Q: The target is a CdiI immunity protein domain-containing protein from Cyanophyceae, and the design is a 91-residue minibinder.

Target sequence: MENNIKIEEAIKQEFGCYYLAEELEEGWEDYLPQMAEHSAFRLRDRLEKHNSITDLIQLLQNARNNPDHPIVQLICEQTLIDWVDEPEDWQILQTLLDMIVVNLKQEAD

Starting design: RRLKKDLSKATIMYLRIQDIAEFAQAVLRFFEDRKIEGHSELQKEVAEIAARLEALANSITEDTVSDEQVAEAKELEKRLRELIRLYRASQ

Predicted complex (target, then binder):
Amino acid sequence: MENNIKIEEAIKQEFGCYYLAEELEEGWEDYLPQMAEHSAFRLRDRLEKHNSITDLIQLLQNARNNPDHPIVQLICEQTLIDWVDEPEDWQILQTLLDMIVVNLKQEAD
Amino acid sequence: RRLKKDLSKATIMYLRIQDIAEFAQAVLRFFEDRKIEGHSELQKEVAEIAARLEALANSITEDTVSDEQVAEAKELEKRLRELIRLYRASQ
């Protein structure tokens, strides 16, 4: 079952609101766990009824390993941050995606 | 490099409250969907917080939103995160 369009729309919606986070302005690596928790709850809420959480997890795990992945480009566009420009920023995005995956797995009971 | 959209402070405050209210609804649905046995007090408080945030979000406009309203939403969000941690600790 392929729900890639719905997964991409959910990612677009979620990362499209990241610019609202004051945490990104103030040394935000202390806030990554909170940001990941927020995002995991909303992504699950948008996608659980479509039976897509396993596919979402796989997609995020693939994206964190590939800075050229189309989902990474989408995230950069939505957050207005070029995560792949500097190694430090890329490492931060990788960490965020990993924490989102951890939260999604915890929420599955 | 981070880029900010060119939005007024009032617009950001308004949108931040809407964002927190949406998060609270997602958490409420999570608790309802799991039918959390023995956690009726946690679920009641989550529902109360979500309802207060929804009422707040519905009562504001970009022209009327205040610092006090943003501060209230942030305090409710903080309490909501604490309830999530209590739930996880009970598992």
């Amino acid at each position: 079952m392929e729900n890639n369009i719905k997964i991409e729309e959910a990612i677009k919606q979620e990362f499209g609101c990241y610019y609202l986070a004051e945490e990104l302005e103030e040394g935000w690596e202390d806030y990554l766990p909170q940001m990941a928790e927020h995002s995991a709850f909303r992504l699950r809420d948008r996608l659980e009824k479509h039976n897509s959480i396993t596919d979402l997890i796989q997609l995020l795990q693939n994206a964190r390993n590939n800075p050229d992945h189309p989902i990474v480009q989408l995230i950069c566009e939505q957050t207005l941050i070029d995560w792949v420009d500097e190694p430090e920023d890329w490492q931060i995005l990788q960490t965020l995606l990993d924490m989102i995956v951890v939260n999604l797995k915890q929420e599955a009971d | 490099r981070r880029l900010k959209k060119d939005l007024s402070k009032a617009t950001i405050m308004y949108l931040r409250i809407q964002d927190i209210a949406e998060f609270a609804q997602a958490v409420l649905r999570f608790f309802e969907d799991r039918k959390i046995e023995g956690h009726s007090e946690l679920q009641k408080e989550v529902a109360e917080i979500a309802a207060r945030l929804e009422a707040l979000a519905n009562s504001i406009t970009e022209d009327t939103v205040s610092d006090e309203q943003v501060a209230e939403a942030k305090e409710l969000e903080k309490r909501l995160r604490e309830l999530i941690r209590l739930y996880r600790a009970s598992q």

How does the binder sit?

A: Every structure and outcome here is computed, and none is measured. The binder's F23, A26, V27 and F30 in helix 1, with I84 in helix 3, gather around target F41. Nearby, binder D19 and R29 form salt bridges with target R42 and D45. In the binder's N-terminal loop, L3 pairs backbone to backbone with target L80.

Each candidate mutates the parent, meaning the best binder so far, and its mutations carry forward only if it is predicted to do better.

Q: Tell me whether F30K with K74R affects binding.

A: It seems to: predicted binding weakens sharply. K30 still touches target F41 and pairs with E107, but brings a positive charge near target R44. In helix 3, R74 newly reaches target E23 and Y31. Losing the aromatic ring may outweigh those gains, though neither mutation is tested alone.

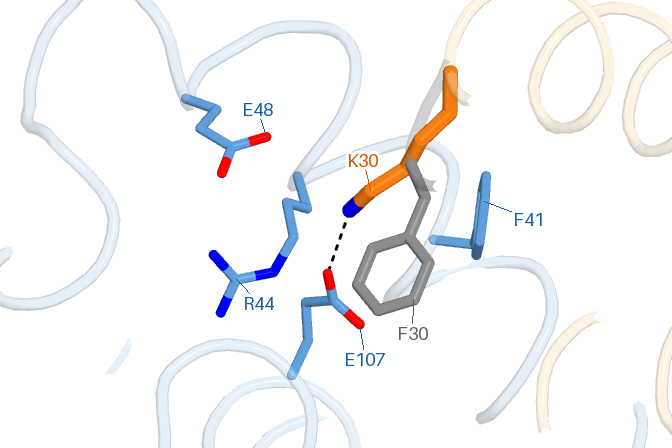
F30K near target F41, R44 and E107, with the old side chain gray, the new one orange and target residues blue. In every panel, a dashed line is a polar contact in that particular model; a bond that most other predictions lack is treated as absent in the text.

Q: Which direction does binding move with L3Q, R29K and I84W?

A: Steeply downward in the prediction, with no reliable placement of the binder. In the parent, these positions meet target L80, D45 and F41, respectively. Glutamine may weaken a hydrophobic contact, lysine may pair less well, and tryptophan may be too bulky.

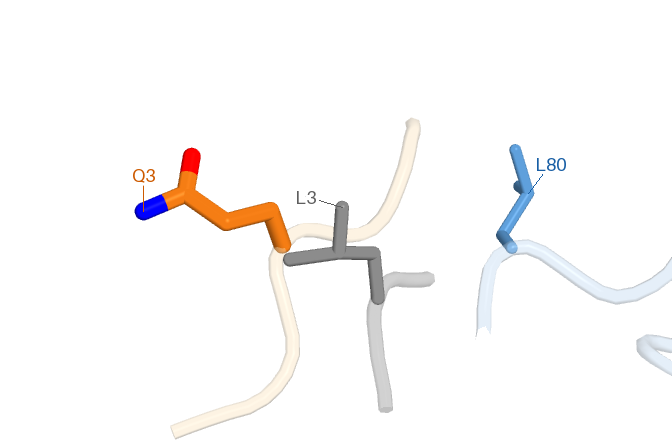
L3Q beside target L80.

Q: Rate E22W, A26R and E77T as positive, negative, or null for affinity.

A: Strongly negative, by prediction, and the bound arrangement is uncertain. Binder E22 only grazes target R46 in the parent, while E77 hydrogen-bonds to target H38. The small A26 fits against target F41, R42 and D45, where arginine plausibly lacks room.

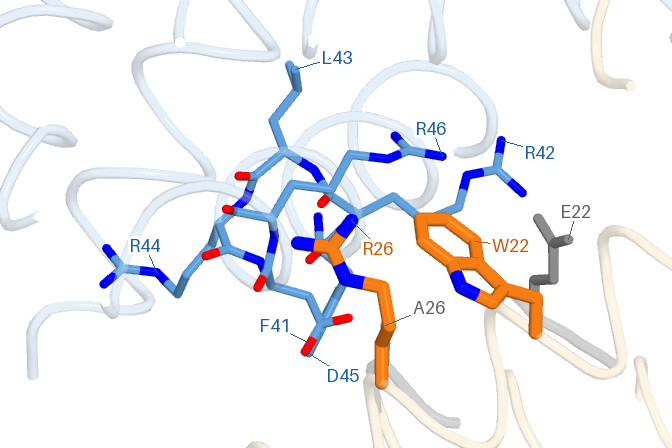
A26R and E22W with target F41, R42, D45 and R46.

Q: Does F23K with F30E affect binding?

A: It seems to: modelled binding is far weaker, and no clear pose emerges. Both phenylalanines rest on target F41 in the parent, and F23 also meets target H38. Charged side chains are probably poor substitutes in this aromatic cluster, since burying a charge is costly.

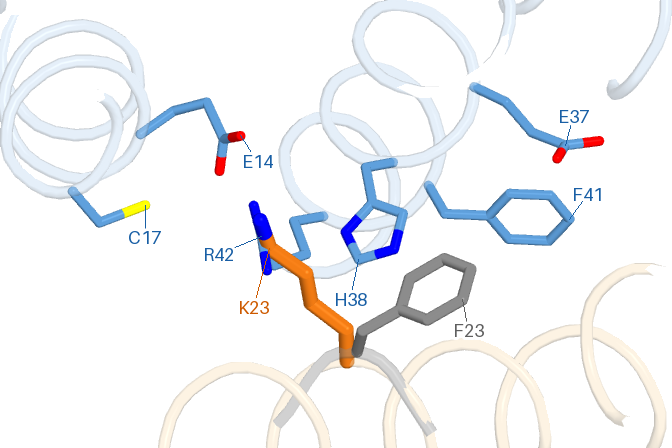
F23K among target E37, H38, F41 and R42.

Q: Which way does binding go with R2I, L3D and R88A?

A: Far downward, as computed. I2 gains packing against target W28 and I81, but D3 loses leucine's packing and backbone bond with target L80. In helix 3, A88 gives up arginine's links to target E37 and N103. The new hydrophobic contact apparently cannot cover those losses.

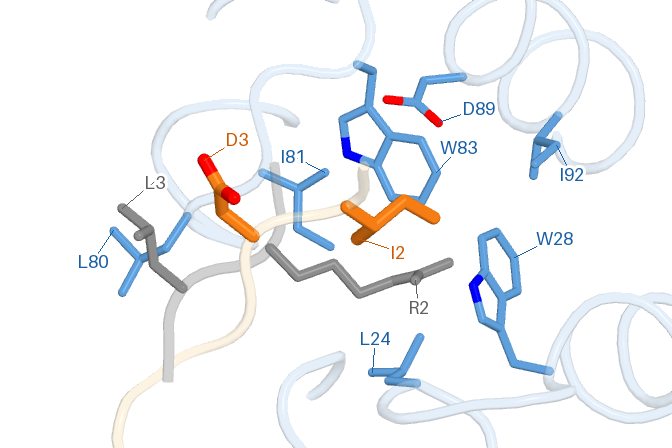
R2I and L3D with target W28, L80 and I81.

Q: How do you rate K74E with R81K for affinity?

A: Strongly negative in the prediction, which cannot place the binder with confidence. In the parent, K74 has no lasting target contact and R81 leans on target Q34. Those contacts don't explain so large a drop.

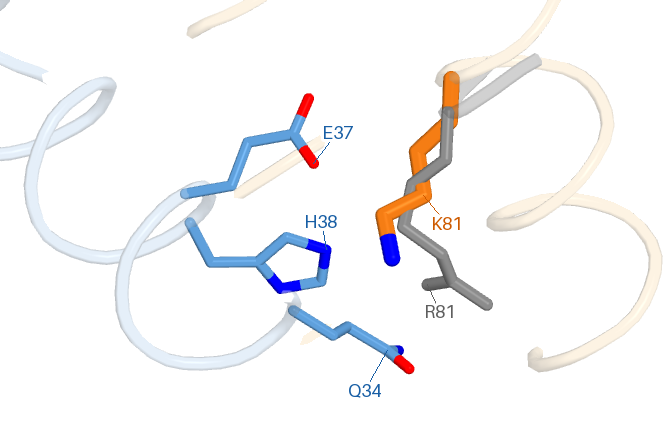
R81K near target Q34, E37 and H38.

Q: Tell me whether D19P with E77S affects binding.

A: It seems to: predicted binding improves, and this candidate becomes the parent. P19 loses aspartate's salt bridge with target R42, but keeps the backbone hydrogen bond to it and adds packing on target C17. S77 still hydrogen-bonds to target H38, without glutamate's packing. Proline often strains a helix, yet its nonpolar ring may suit this spot. Either mutation could be responsible.

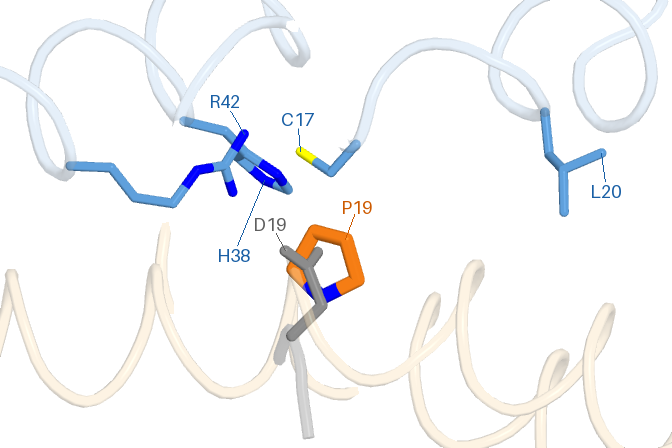
D19P with target C17 and R42.

Q: Which direction does binding move with R2F, V27A and R34Y?

A: Sharply downward, by prediction, leaving the pose unresolved. The parent's R2 touches target I81, V27 touches target F41, and R34 pairs with target E48. Alanine may leave a gap in the cluster, and tyrosine cannot keep the salt bridge, although it removes a positive charge near target R44.

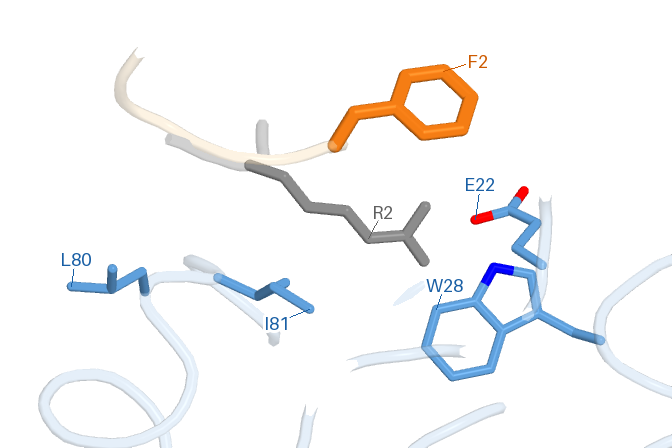
R2F near target W28, L80 and I81.

Q: Rate L15I, R29I and R81I for affinity.

A: Negative, as modelled, and the binder shifts. I15 loses target L20, I29 loses target D45, and I81 touches target E37 without arginine's salt bridge. Binder R34 picks up target D45, but P19 loses its backbone bond and A26 its packing. Removing the charge pairs may let helix 1 slip.

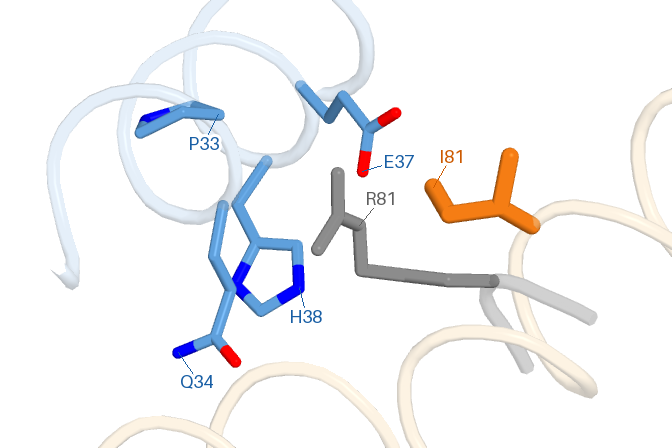
R81I beside target Q34, E37 and H38.

Q: Does R1Y with A26L change binding?

A: It appears to: predicted binding falls steeply, with no dependable pose. Tyrosine cannot reproduce the salt bridge from the parent's R1 to target D89, and leucine may crowd the space that A26 occupies against target F41 and D45.

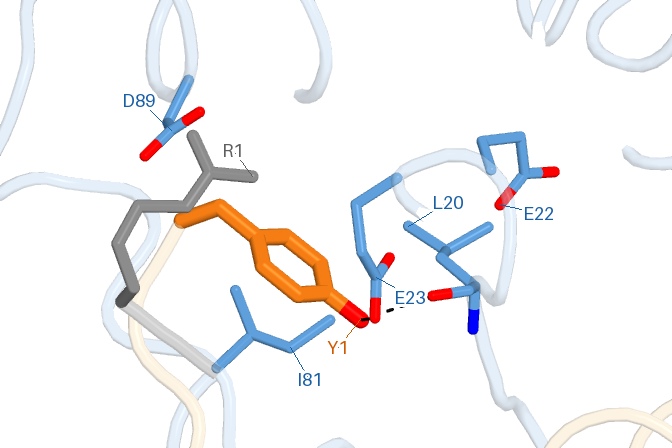
R1Y with target E22, I81 and D89.

Q: Where does binding move with R1Q and A26L?

A: Far downward in the prediction, again without a settled pose. Neutral glutamine also forfeits the charge pairing with target D89. The shared A26L is a natural suspect, but both candidates remove R1, so the causes remain entangled.

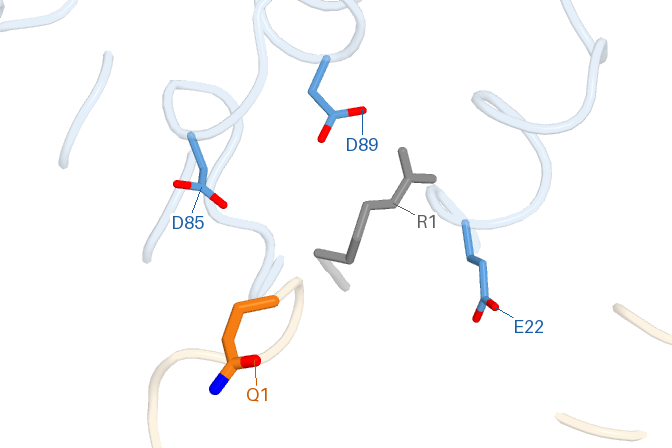
R1Q with target E22, D85 and D89.

Q: Is K9R with R81D positive, negative, or null for affinity?

A: Positive, by prediction, and both mutations join the parent. Binder position 9 has no steady target contact before or after. D81 trades arginine's salt bridge with target E37 for hydrogen bonds to target Q34 and H38. Meanwhile, binder S77 lets go of H38, and binder R16 gains a salt bridge with target E22. The new bonds may outweigh placing aspartate near the negative E37.

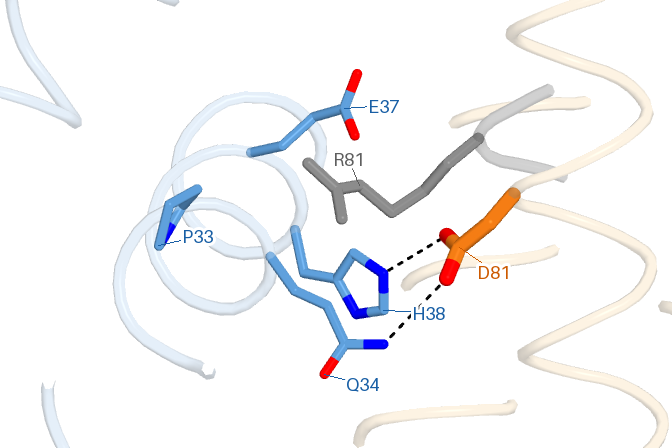
R81D beside target Q34, E37 and H38.

Q: Tell me whether L15I with R29K affects binding.

A: It seems to: computed binding weakens greatly. I15 lies against target Y19 instead of L20, and K29 keeps the salt bridge with target D45 but loses arginine's packing there. Both swaps are conservative, which suggests that shape matters at one or both sites.

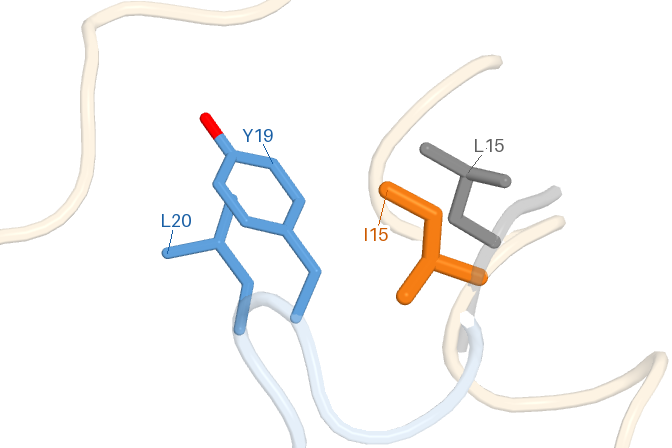
L15I beside target Y19 and L20.

Q: Which direction does binding move with I12L, R16K and V70Y?

A: Upward, as predicted, making this the new parent. In helix 1, position 12 goes from brushing target L20 to brushing target E22. K16 keeps arginine's packing on that glutamate but loses the salt bridge, and binder L15 loses target L20. Y70 in helix 3, like the valine, makes no lasting target contact. The contacts don't account for the gain.

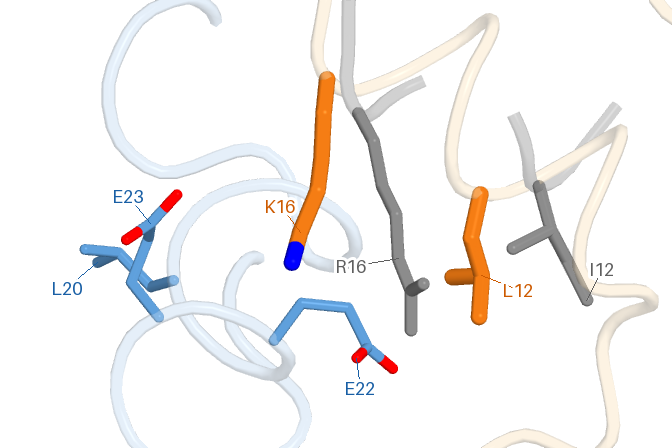
R16K and I12L with target L20, E22 and E23.

Q: Rate D81E with R88N for affinity.

A: Negative, in the model. E81 keeps the hydrogen bond to target H38 but only rests against Q34, while N88 loses the salt bridge with target E37. The binder shifts, and its L3 loses the backbone bond to target L80. The longer acid, the missing arginine or both may unsettle the fit.

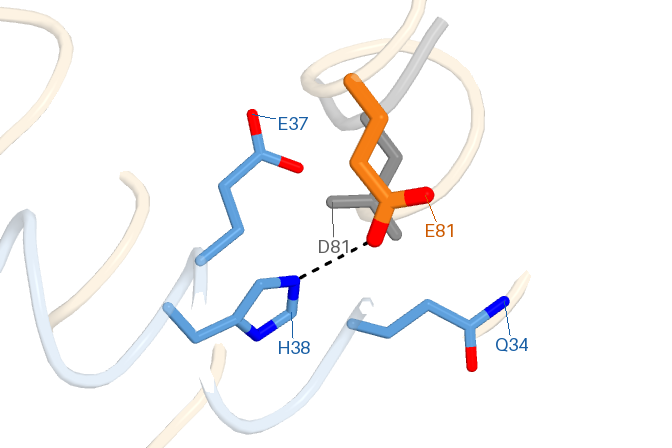
D81E near target Q34, E37 and H38.

Q: Do L3Y, L12Q and F23E affect binding?

A: They seem to: expected binding is much weaker, with no trustworthy pose. The parent's L12 hardly reaches the target, whereas L3 holds target L80 and F23 lies against target H38 and F41. A charge at position 23 is again a plausible cause, though it is not isolated.

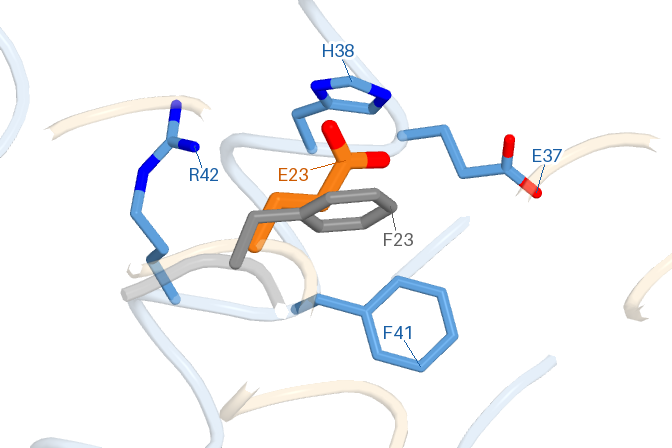
F23E among target E37, H38, F41 and R42.

Q: Which way does binding move with R2M, R29F and D81E?

A: Downward, by prediction. In this parent, R2 touches target L24 and I81 and pairs with E25, while methionine merely skims target L80. F29 touches target D45 without a salt bridge. The binder shifts and loses its L3 backbone bond. E81 retains aspartate's hydrogen bonds, so the lost arginines look likelier causes.

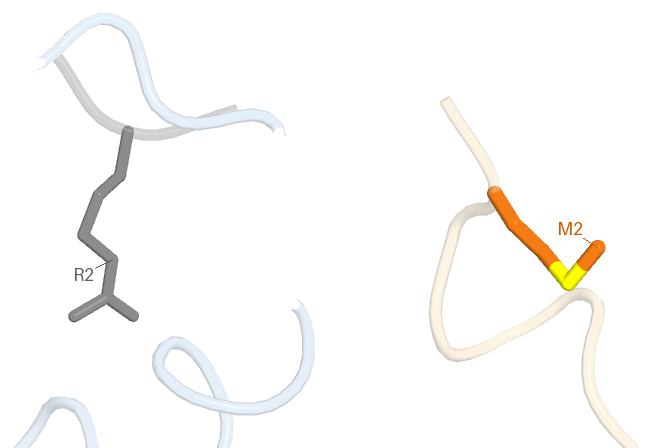
R2M in close-up on the binder.

Q: How do you rate K4H, K5R and V27G for affinity?

A: Strongly negative, as computed, and the binder's placement is unclear. The parent's K4 forms a salt bridge with target E25, while K5 makes only glancing contact. Mostly neutral histidine would weaken that bridge, and glycine would remove packing on target F41 and could loosen helix 1.

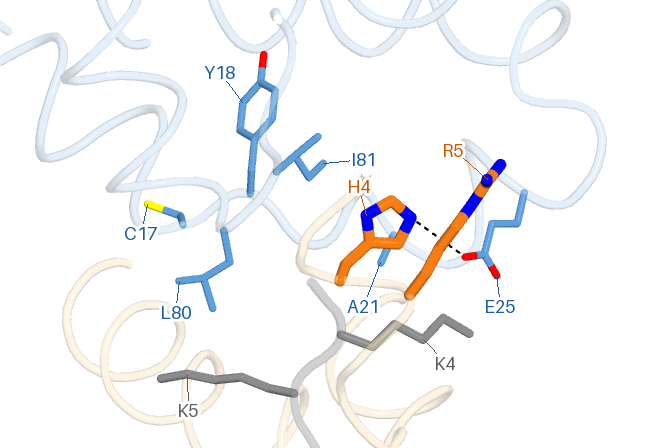
K4H and K5R with target Y18, E25 and L80.

Q: Tell me whether K4R, L12F and D81H affect binding.

A: They seem to: predicted binding weakens. R4 keeps the salt bridge with target E25 but loses the packing, and F12 gains contact with target A21. H81 hydrogen-bonds to target E37 instead of Q34 and H38. Relieving the repulsion near E37 may be worth less than aspartate's bonds, although the other mutations could contribute.

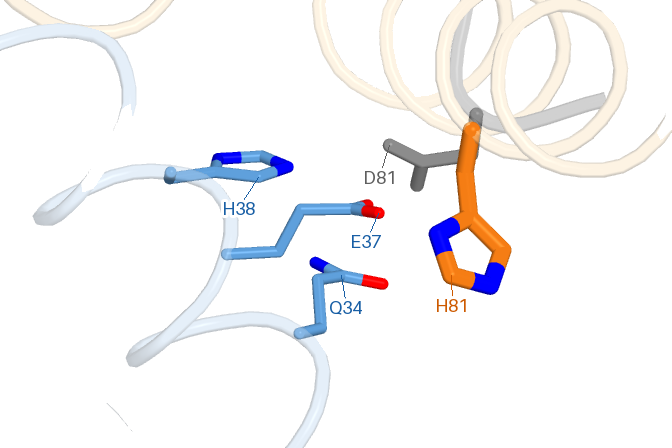
D81H beside target Q34, E37 and H38.

Q: Which design comes out best overall?

A: The parent carrying K9R, I12L, R16K, D19P, V70Y, E77S and R81D. It is predicted to bind far better than the start, with a confidently modelled interface.

Final sequence: RRLKKDLSRATLMYLKIQPIAEFAQAVLRFFEDRKIEGHSELQKEVAEIAARLEALANSITEDTVSDEQYAEAKELSKRLDELIRLYRASQ

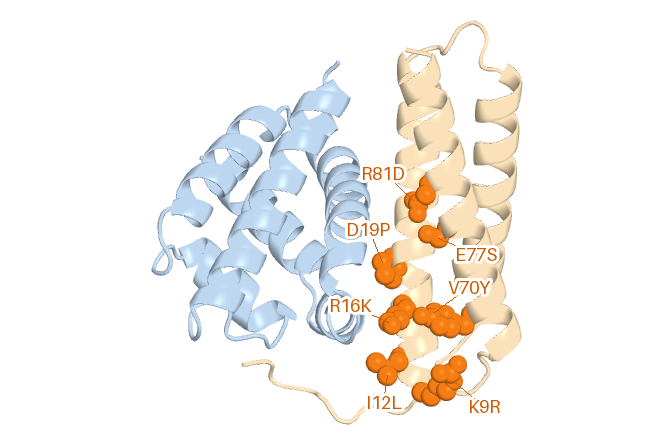
The final complex, with the target pale blue, the binder pale orange and side chains that differ from the start as orange spheres.

Q: What does this target want from a binder?

A: The predictions favor a hydrophobic cluster around target F41, with aromatic F23 and F30, aliphatic V27 and I84, and a small A26. Beside it, they favor binder R29 against target D45, and P19 with its backbone bonded to target R42. On helix 3, they favor the short D81 hydrogen-bonding to target Q34 and H38, and R88 pairing with target E37. In the binder's loop, they favor L3 against target L80, with positive R1, R2 and K4 facing target D89 and E25.

They disfavor candidates that put charge at binder positions 23 or 30, enlarge 26, shrink 27, or replace L3 or R29. Because the mutations come in groups, each preference is an inference, but every predicted gain leaves the central cluster and the loop intact while changing residues around them.